Student: Which surface of the target, a serine/threonine protein kinase from Streptomycetaceae, does this antibody Fv cover?

The target sequence is MPTVARAFATAYAEHDAADGGDRSYADAGKRAARLAVGELATDLGQKRPGQEAPWAALRAHQTKQTVKVTSVEVPDGAPAPTPSTAFVRVVYVLTSKPKSGASERRSEQLALRLVHTKFGWRVAELPWA

The starting binder is VH: EVQLVQSGAEVKKPGESLKISCKGSGYTFTKYNIGWVRQMPGKGLEWMGIILPLFNMTRYSPSFQGQVTISADKSITTAYLQWSSLKASDTAMYYCAREKGKEGYDYWGQGTLVTVSS VL: DIVMTQTPLSSPVTLGQPASISCRSSQSPLFSSPNAYLSWLQQRPGQPPRLLIYDISNRASGVPDRFSGSGAGTDFTLKISRVEAEDVGVYYCMQEDQGRGTFGGGTKVEIK

The two are predicted to dock like this:
């Protein structure tokens, strides 16, 4: 369960805008969709209005974004995990490194609802999204 | 019927603390988030922040980070907005609103007028 | 940070004529969510805001079909096909990204 949460956050937030990297902003979502189920998996794979601007910004400097997950925890007051469902907060550091120049780092969080499927744990919901 | 009922108007002096409330009813409180919005007299809407009560997670506008505290008590289906030390510039109408992703802010409280003056 | 720019600031219209309000979002390299959401709110004089349009083009419950939303890329539009007296008020666009919201500056619609 924590392994899938870490992998999802990494796939969700990492973008590679260098030459030969991702083709669009939505490539990250498509990778994350493999760890998701239901409507979330469908939504993650789609291009959406508003993605062209942030993609162009990353492409302008061939920026690579990488993720280091620093915690996966059940928040205080959230339901306790069951064999079939869990609610977790993921905290990670996003590092944005342009081809030339200094890297930028930010701490970010995700709220996840996970469900246990016949293929293992999968992310069912991103309450922020 | 879905309702968000806010606490009553407040008249305060600079430096005083304040905690205003937003009680939700008619829906499952933990399935939705609560956002707080400021409207200064004669001005537009300003997004202050949001709480996800189920995860006890908050996010703030950069303009309000460190200026206010957003919290919730799931057991009484209530969200809060709190100042430790009010300023005259905090004089405004404050709205809470229910939020769920792409469905937006679908129900709004009636507003709480906060007046801060010497 | 996302900045939402609304135009016009004021839209005086003749009763029964159309109105069109534009909203443009800024660029941000930290715009990481594939699921940015855009909505339109109406605030009648002396009232709380009311949801009008969600997810670009969906009318909220009870909203007349003379209101429509559209958009692509960073540009979004609210249209009122025939302005009625009860449509007087201020209209706001709002973008959400990973729980963070940003309002446009507002557009006042009034009858001339």
């Amino acid at each position: 369960m924590p392994t899938v949460a870490r992998a999802f956050a990494t796939a969700y937030a990492e973008h590679d805008a260098a030459d030969g990297g991702d083709r669009s902003y939505a490539d990250a979502g498509k990778r994350a969709a493999r760890l998701a189920v239901g409507e979330l998996a469908t939504d993650l794979g789609q291009k959406r209005p508003g993605q062209e601007a942030p993609w162009a910004a990353l492409r302008a400097h061939q920026t690579k974004q990488t993720v280091k997950v620093t915690s996966v925890e059940v928040p205080d007051g959230a339901p306790a995990p069951t064999p079939s469902t869990a609610f977790v907060r993921v905290v990670y550091v996003l590092t944005s490194k342009p081809k030339s120049g200094a890297s930028e780092r930010r701490s970010e969080q995700l709220a996840l609802r996970l469900v246990h499927t016949k293929f293992g744990w999968r992310v069912a919901e991103l309450p922020w999204a | 019927e879905v309702q968000l009922v806010q606490s009553g108007a407040e008249v305060k002096k600079p430096g005083e603390s304040l905690k205003i409330s937003c009680k939700g009813s008619g829906y499952t409180f933990t399935k939705y988030n609560i956002g707080w919005v400021r409207q200064m007299p004669g001005k537009g809407l300003e997004w202050m922040g949001i709480i996800l009560p189920l995860f006890n997670m908050t996010r703030y506008s950069p303009s309000f980070q460190g200026q206010v505290t957003i919290s919730a008590d799931k057991s009484i289906t209530t969200a809060y907005l709190q100042w430790s030390s009010l300023k005259a510039s905090d004089t405004a109408m404050y709205y809470c609103a229910r939020e769920k992703g792409k469905e937006g802010y679908d129900y709004w409280g009636q507003g709480t007028l906060v007046t801060v003056s010497s | 940070d996302i900045v939402m720019t609304q135009t016009p600031l004021s839209s005086p219209v003749t009763l029964g004529q159309p109105a069109s309000i534009s909203c443009r979002s800024s660029q941000s390299p930290l715009f990481s969510s594939p699921n940015a959401y855009l909505s339109w709110l109406q605030q009648r004089p002396g009232q709380p805001p009311r949801l009008l349009i969600y997810d670009i083009s969906n009318r909220a419950s009870g909203v007349p079909d003379r209101f429509s939303g559209s958009g692509a890329g960073t540009d979004f539009t609210l249209k009122i096909s025939r302005v009625e007296a009860e449509d007087v008020g201020v209209y706001y666009c709002m973008q959400e990204d990973q729980g963070r919201g940003t309002f446009g500056g507002g557009t006042k619609v009034e009858i001339k």

Tutor: It covers several strands, along with neighbouring helices and loops. All structures and binding effects here are computed predictions, not laboratory measurements. Binder residues carry H: for the heavy chain or L: for the light, target residues have no prefix, and numbering is sequential along each chain.

Student: What is the verdict on leucine in place of L:Pro29 with threonine in place of L:Ala36?

Tutor: Neutral in the prediction, so the start remains the current lead. Both original CDR-L1 residues only graze the target, and neither replacement keeps a steady contact. The binder shifts, bringing L:Asn35 against Trp128 while L:Tyr37 loses its hydrogen bond to the Ala129 backbone.

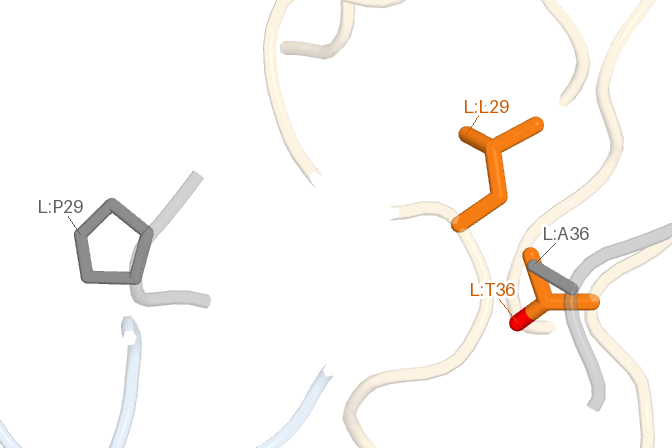
Leucine in place of L:Pro29 and threonine in place of L:Ala36, with the old binder overlaid on the new pose; close-ups show old side chains gray, new ones orange and target residues blue, though none is near enough here. Dashes in these pictures mark polar contacts in a single prediction; the description keeps to bonds found in a majority of the models.

Student: Is the variant with leucine in place of H:Thr58 a better binder?

Tutor: No, it is predicted to be poorer and is dropped. Either residue merely brushes Trp128 from CDR-H2. Although L:Asn35 gains a hydrogen bond to Tyr12, H:Ile50 leaves Trp128 and H:Phe55 leaves Val88 and Leu112, suggesting an indirect cost to hydrophobic packing.

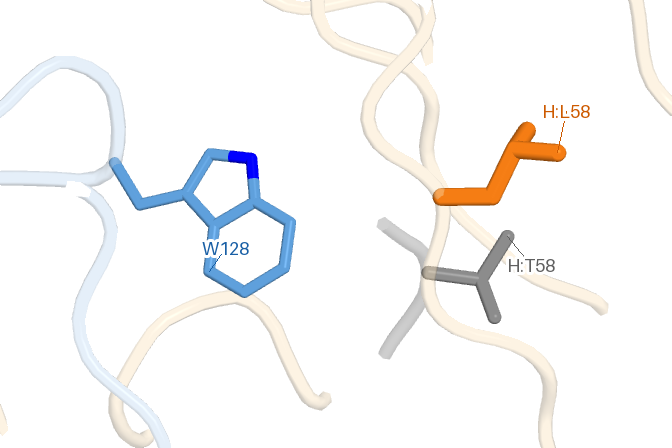
Leucine in place of H:Thr58, beside target Trp128.

Student: Does aspartate in place of L:Leu30 improve binding?

Tutor: No, predicted binding stays about the same, so leucine remains. The pose shifts, exchanging faint contacts with Gln65, Ser96 and Arg106 for faint ones with Arg48, Pro49 and Gly50. Neither side chain appears to contribute much here.

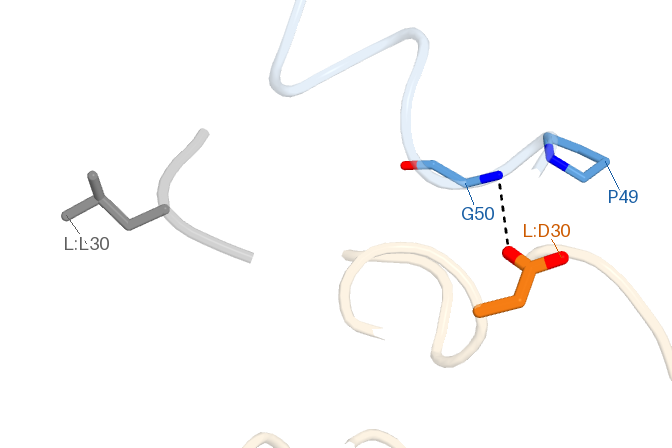
Aspartate in place of L:Leu30 near target Pro49 and Gly50, with the old binder overlaid.

Student: And the verdict on methionine in place of L:Ser32?

Tutor: Beneficial, as modelled, and it becomes the current lead. The backbone hydrogen bond to Tyr25 persists. L:Leu30 now rests against the helical Ala57 and Leu58, and H:Phe55 reaches Arg113, though some heavy-chain packing is lost. The gain may come from how CDR-L1 settles.

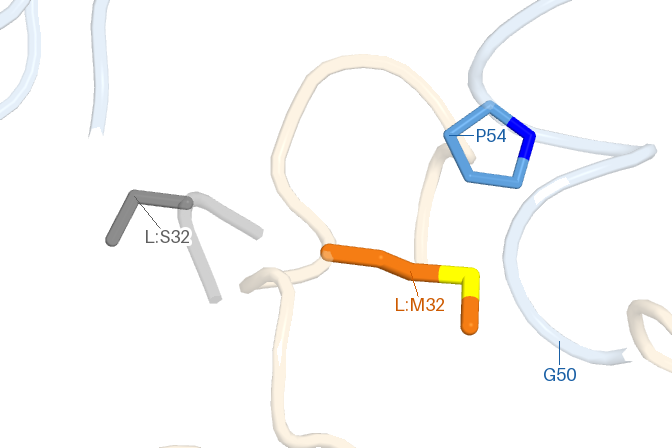
Methionine in place of L:Ser32 near target Gly50 and Pro54, with the old binder overlaid.

Student: Is the binder better with tryptophan in place of both L:Pro29 and L:Leu30, plus tyrosine in place of L:Met32?

Tutor: No, it is predicted to be far poorer, and the current lead stands. Position 29 trades Ala53, Pro54 and Ala57 for Arg106. Position 30 loses Ala57, Leu58 and its backbone bond to Gln65, while the Tyr25 bond passes from position 32 to L:Ser33. The aromatic rings may be too bulky together, but none can be blamed individually.

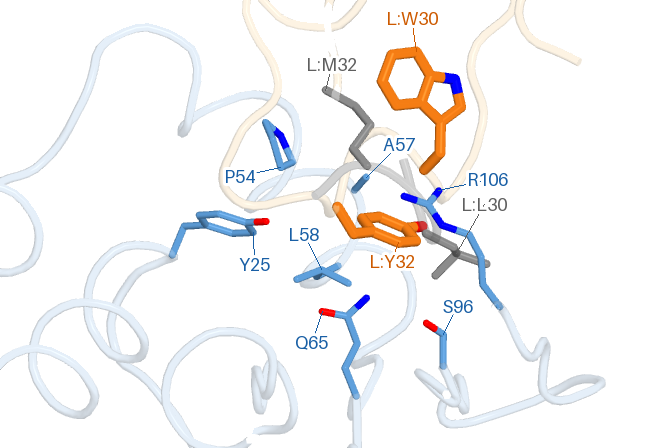
Tryptophan in place of L:Leu30 and tyrosine in place of L:Met32, with target Tyr25, Ala57, Leu58 and Gln65 and the old binder overlaid.

Student: Does binding improve with leucine in place of H:Phe55, arginine in place of L:Pro29 and tyrosine in place of L:Ala36?

Tutor: No, computed binding is worse, so none is kept. H:Leu55 retains Phe87 and Ala111 but lacks phenylalanine's reach to Leu112, Arg113 and Pro127. L:Arg29 gives up proline's helix contacts, while position 36 keeps its backbone bond to Arg48. Either loss of nonpolar contact could matter.

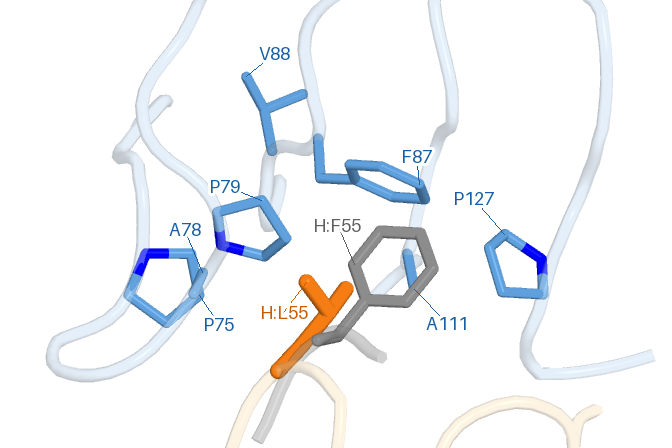
Leucine in place of H:Phe55, among target Phe87, Ala111 and Pro127.

Student: What is the verdict on isoleucine in place of L:Pro29, leucine in place of L:Tyr37 and lysine in place of L:Gly99?

Tutor: Strongly detrimental in the prediction, so the variant is discarded. The lysine lies against Trp128, which glycine only skims, but position 29 leaves the helix and position 37 loses Arg48 and Ala129. The pose also shifts, and the separate effects cannot be untangled.

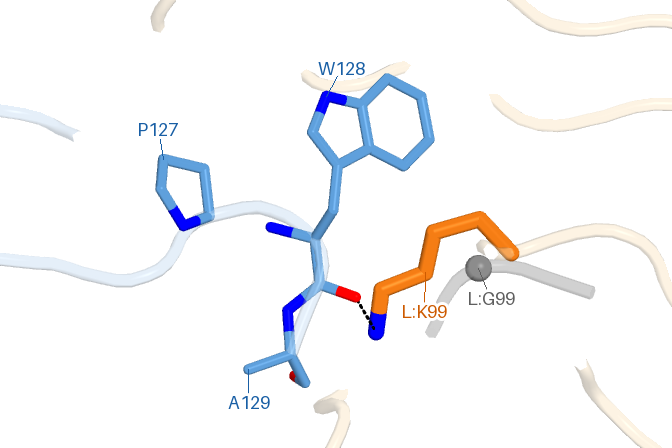
Lysine in place of L:Gly99, beside target Pro127, Trp128 and Ala129.

Student: Does the variant with phenylalanine in place of L:Pro34 beat the current lead?

Tutor: No, they are predicted to be on par, and proline stays. Phenylalanine preserves the Tyr12 contact and the backbone bond to Arg48, and also reaches Gly29, Leu44 and Gln51. The contacts do not explain why that brings no benefit.

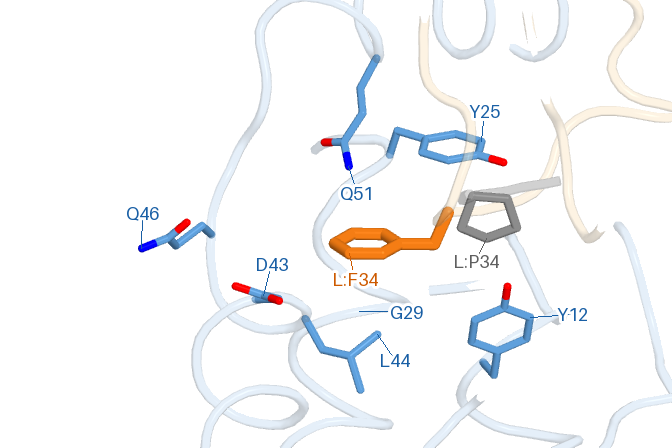
Phenylalanine in place of L:Pro34, among target Tyr12, Gly29, Leu44 and Gln51.

Student: Does leucine in place of L:Ala36 strengthen binding?

Tutor: Yes, predicted binding goes up, making this the current lead. Leucine makes the same backbone bond to Arg48, so its effect is probably indirect. L:Met32 now meets Pro54, and hydrogen bonds form from L:Gln98 to Tyr12 and from the framework's H:Lys74 to the Gly77 backbone.

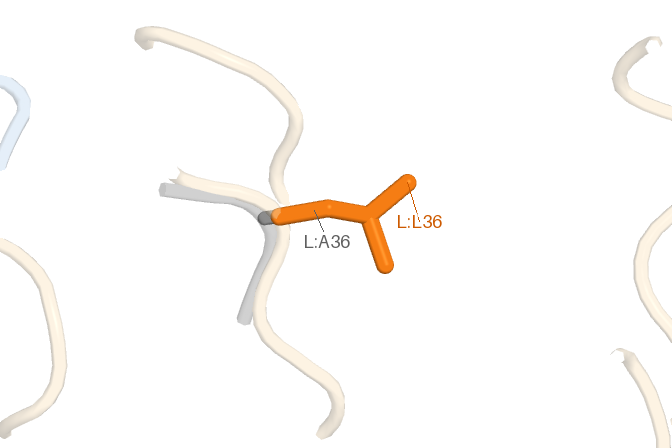
Leucine in place of L:Ala36, with no target residue close enough to draw.

Student: Your verdict on tyrosine in place of H:Phe55, with tryptophan in place of both L:Asn35 and L:Gln98?

Tutor: Strongly detrimental, as computed, so none carries forward. Tyrosine hydrogen-bonds to Glu125 but loses Ala111 and Leu112. L:Trp35 adds packing, while neighbouring L:Leu36 loses its Arg48 bond. L:Trp98 gains Leu110 but forfeits glutamine's hydrogen bonds to Tyr12 and the Gln109 backbone. Perhaps the added bulk cannot repay those losses.

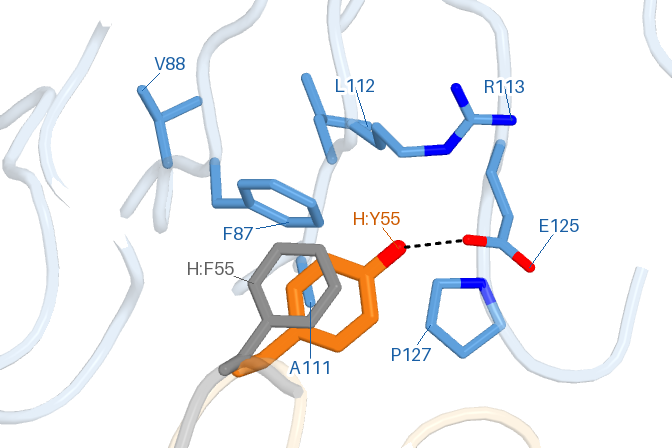
Tyrosine in place of H:Phe55, among target Phe87, Ala111, Glu125 and Pro127.

Student: Is the variant with serine in place of L:Asn35 the better binder?

Tutor: No, the two are modelled as on par, so asparagine stays. The smaller serine keeps the Tyr12 hydrogen bond and the Ala129 contact. It loses packing against Tyr12, as L:Gln98 does against Trp128, apparently at little cost.

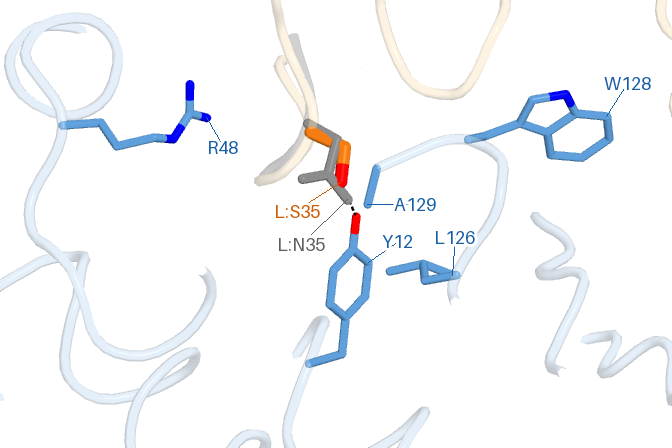
Serine in place of L:Asn35, near target Tyr12, Arg48 and Ala129.

Student: Does binding improve with methionine in place of H:Phe55, proline in place of H:Gly101 and isoleucine in place of L:Leu30?

Tutor: Yes, it is predicted to rise, and all three enter the current lead. Flexible methionine keeps Phe87 and Ala111 while exchanging Leu112 and Pro127 for Pro75, Ala78 and Val88. In CDR-H3, proline lies against Pro127, Trp128 and Ala129, a stretch glycine hardly reaches, and H:Asn33 gains a bond to the Pro127 backbone. Isoleucine repeats leucine's contacts, so the heavy-chain replacements seem likelier contributors, though neither is isolated.

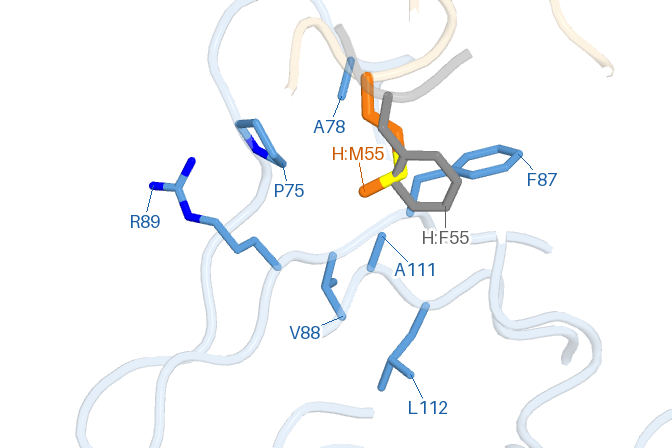
Methionine in place of H:Phe55, among target Pro75, Ala78, Phe87, Val88 and Ala111.

Student: What is the verdict on threonine in place of H:Asn33 with histidine in place of L:Arg100?

Tutor: Neutral by prediction, so neither is adopted. Threonine loses asparagine's hydrogen bonds to Pro127 and Trp128, and histidine loses arginine's salt bridge with Glu108. Those links may be dispensable, or offset as L:Asn35 settles against Tyr12 and the L:Gln98 backbone bonds to Trp128.

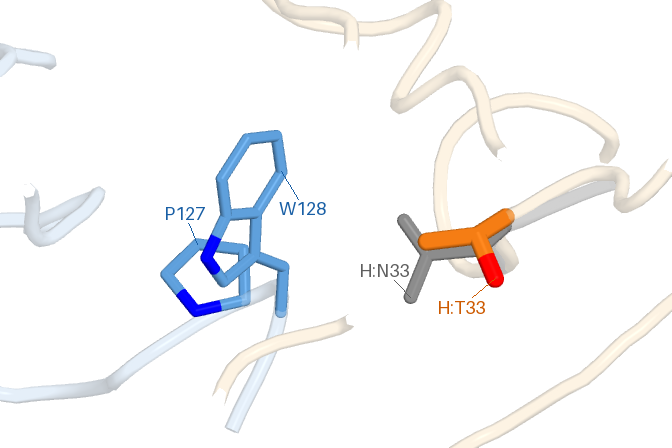
Threonine in place of H:Asn33, beside target Pro127 and Trp128.

Student: Is the binder better with methionine in place of H:Asn33 and leucine in place of L:Ile30?

Tutor: Yes, it is the better binder in the prediction, and both are kept. Methionine also loses asparagine's hydrogen bonds and only grazes Trp128. The restored leucine keeps the Gln65 backbone bond, adds one to Ser96, and moves from Ala57 and Leu58 onto Ser96, Pro98 and Glu104. L:Phe31 gains Ser96 and Arg105. This seating against the strands may explain the gain, but neither replacement earns sole credit.

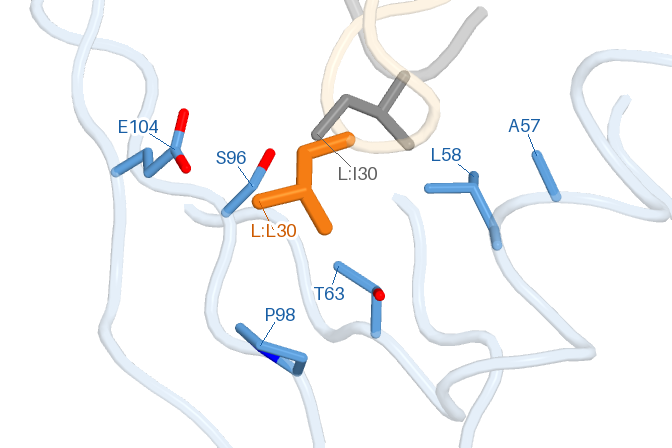
Leucine in place of L:Ile30, with target Ala57, Leu58, Ser96, Pro98 and Glu104.

Student: Which design is best overall?

Tutor: That variant, which has a confidently modelled interface and is predicted to bind far better than the start. It differs by H:Met33, H:Met55, H:Pro101, L:Met32 and L:Leu36.

Its sequence is VH: EVQLVQSGAEVKKPGESLKISCKGSGYTFTKYMIGWVRQMPGKGLEWMGIILPLMNMTRYSPSFQGQVTISADKSITTAYLQWSSLKASDTAMYYCAREKPKEGYDYWGQGTLVTVSS VL: DIVMTQTPLSSPVTLGQPASISCRSSQSPLFMSPNLYLSWLQQRPGQPPRLLIYDISNRASGVPDRFSGSGAGTDFTLKISRVEAEDVGVYYCMQEDQGRGTFGGGTKVEIK

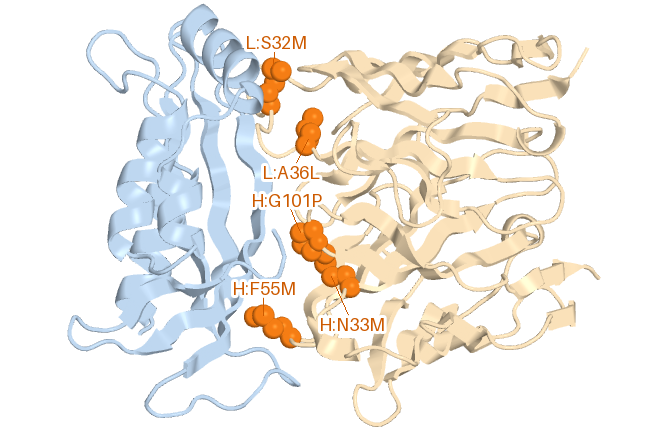
The final complex, with the target pale blue, the binder pale orange and side chains that differ from the start as orange spheres.

Student: What does this target want from a binder?

Tutor: The predictions favor nonpolar side chains in CDR-H2: H:Leu54 and H:Met55 around Phe87, and H:Leu52 and H:Met57 against Trp128. Compact H:Pro101 covers Ala129, while polar H:Asn56, H:Lys74 and H:Arg59 bond to the backbones of Asp76, Gly77 and Gln109.

In CDR-L1 they favor hydrophobic L:Leu30 and L:Phe31 on the strands, L:Met32 on the helix around Pro54, and L:Leu36, probably as indirect support. A small polar residue suffices at L:35, and the salt bridge from L:Arg100 appears optional.

They disfavor leucine at H:58 and the combinations that introduce several large aromatics or strip L:Pro29 of established helix packing. Leucine and tyrosine at H:55 appear only in poorer combinations, so their own effects remain uncertain. Extra contact alone, as at L:34, does not ensure better predicted binding.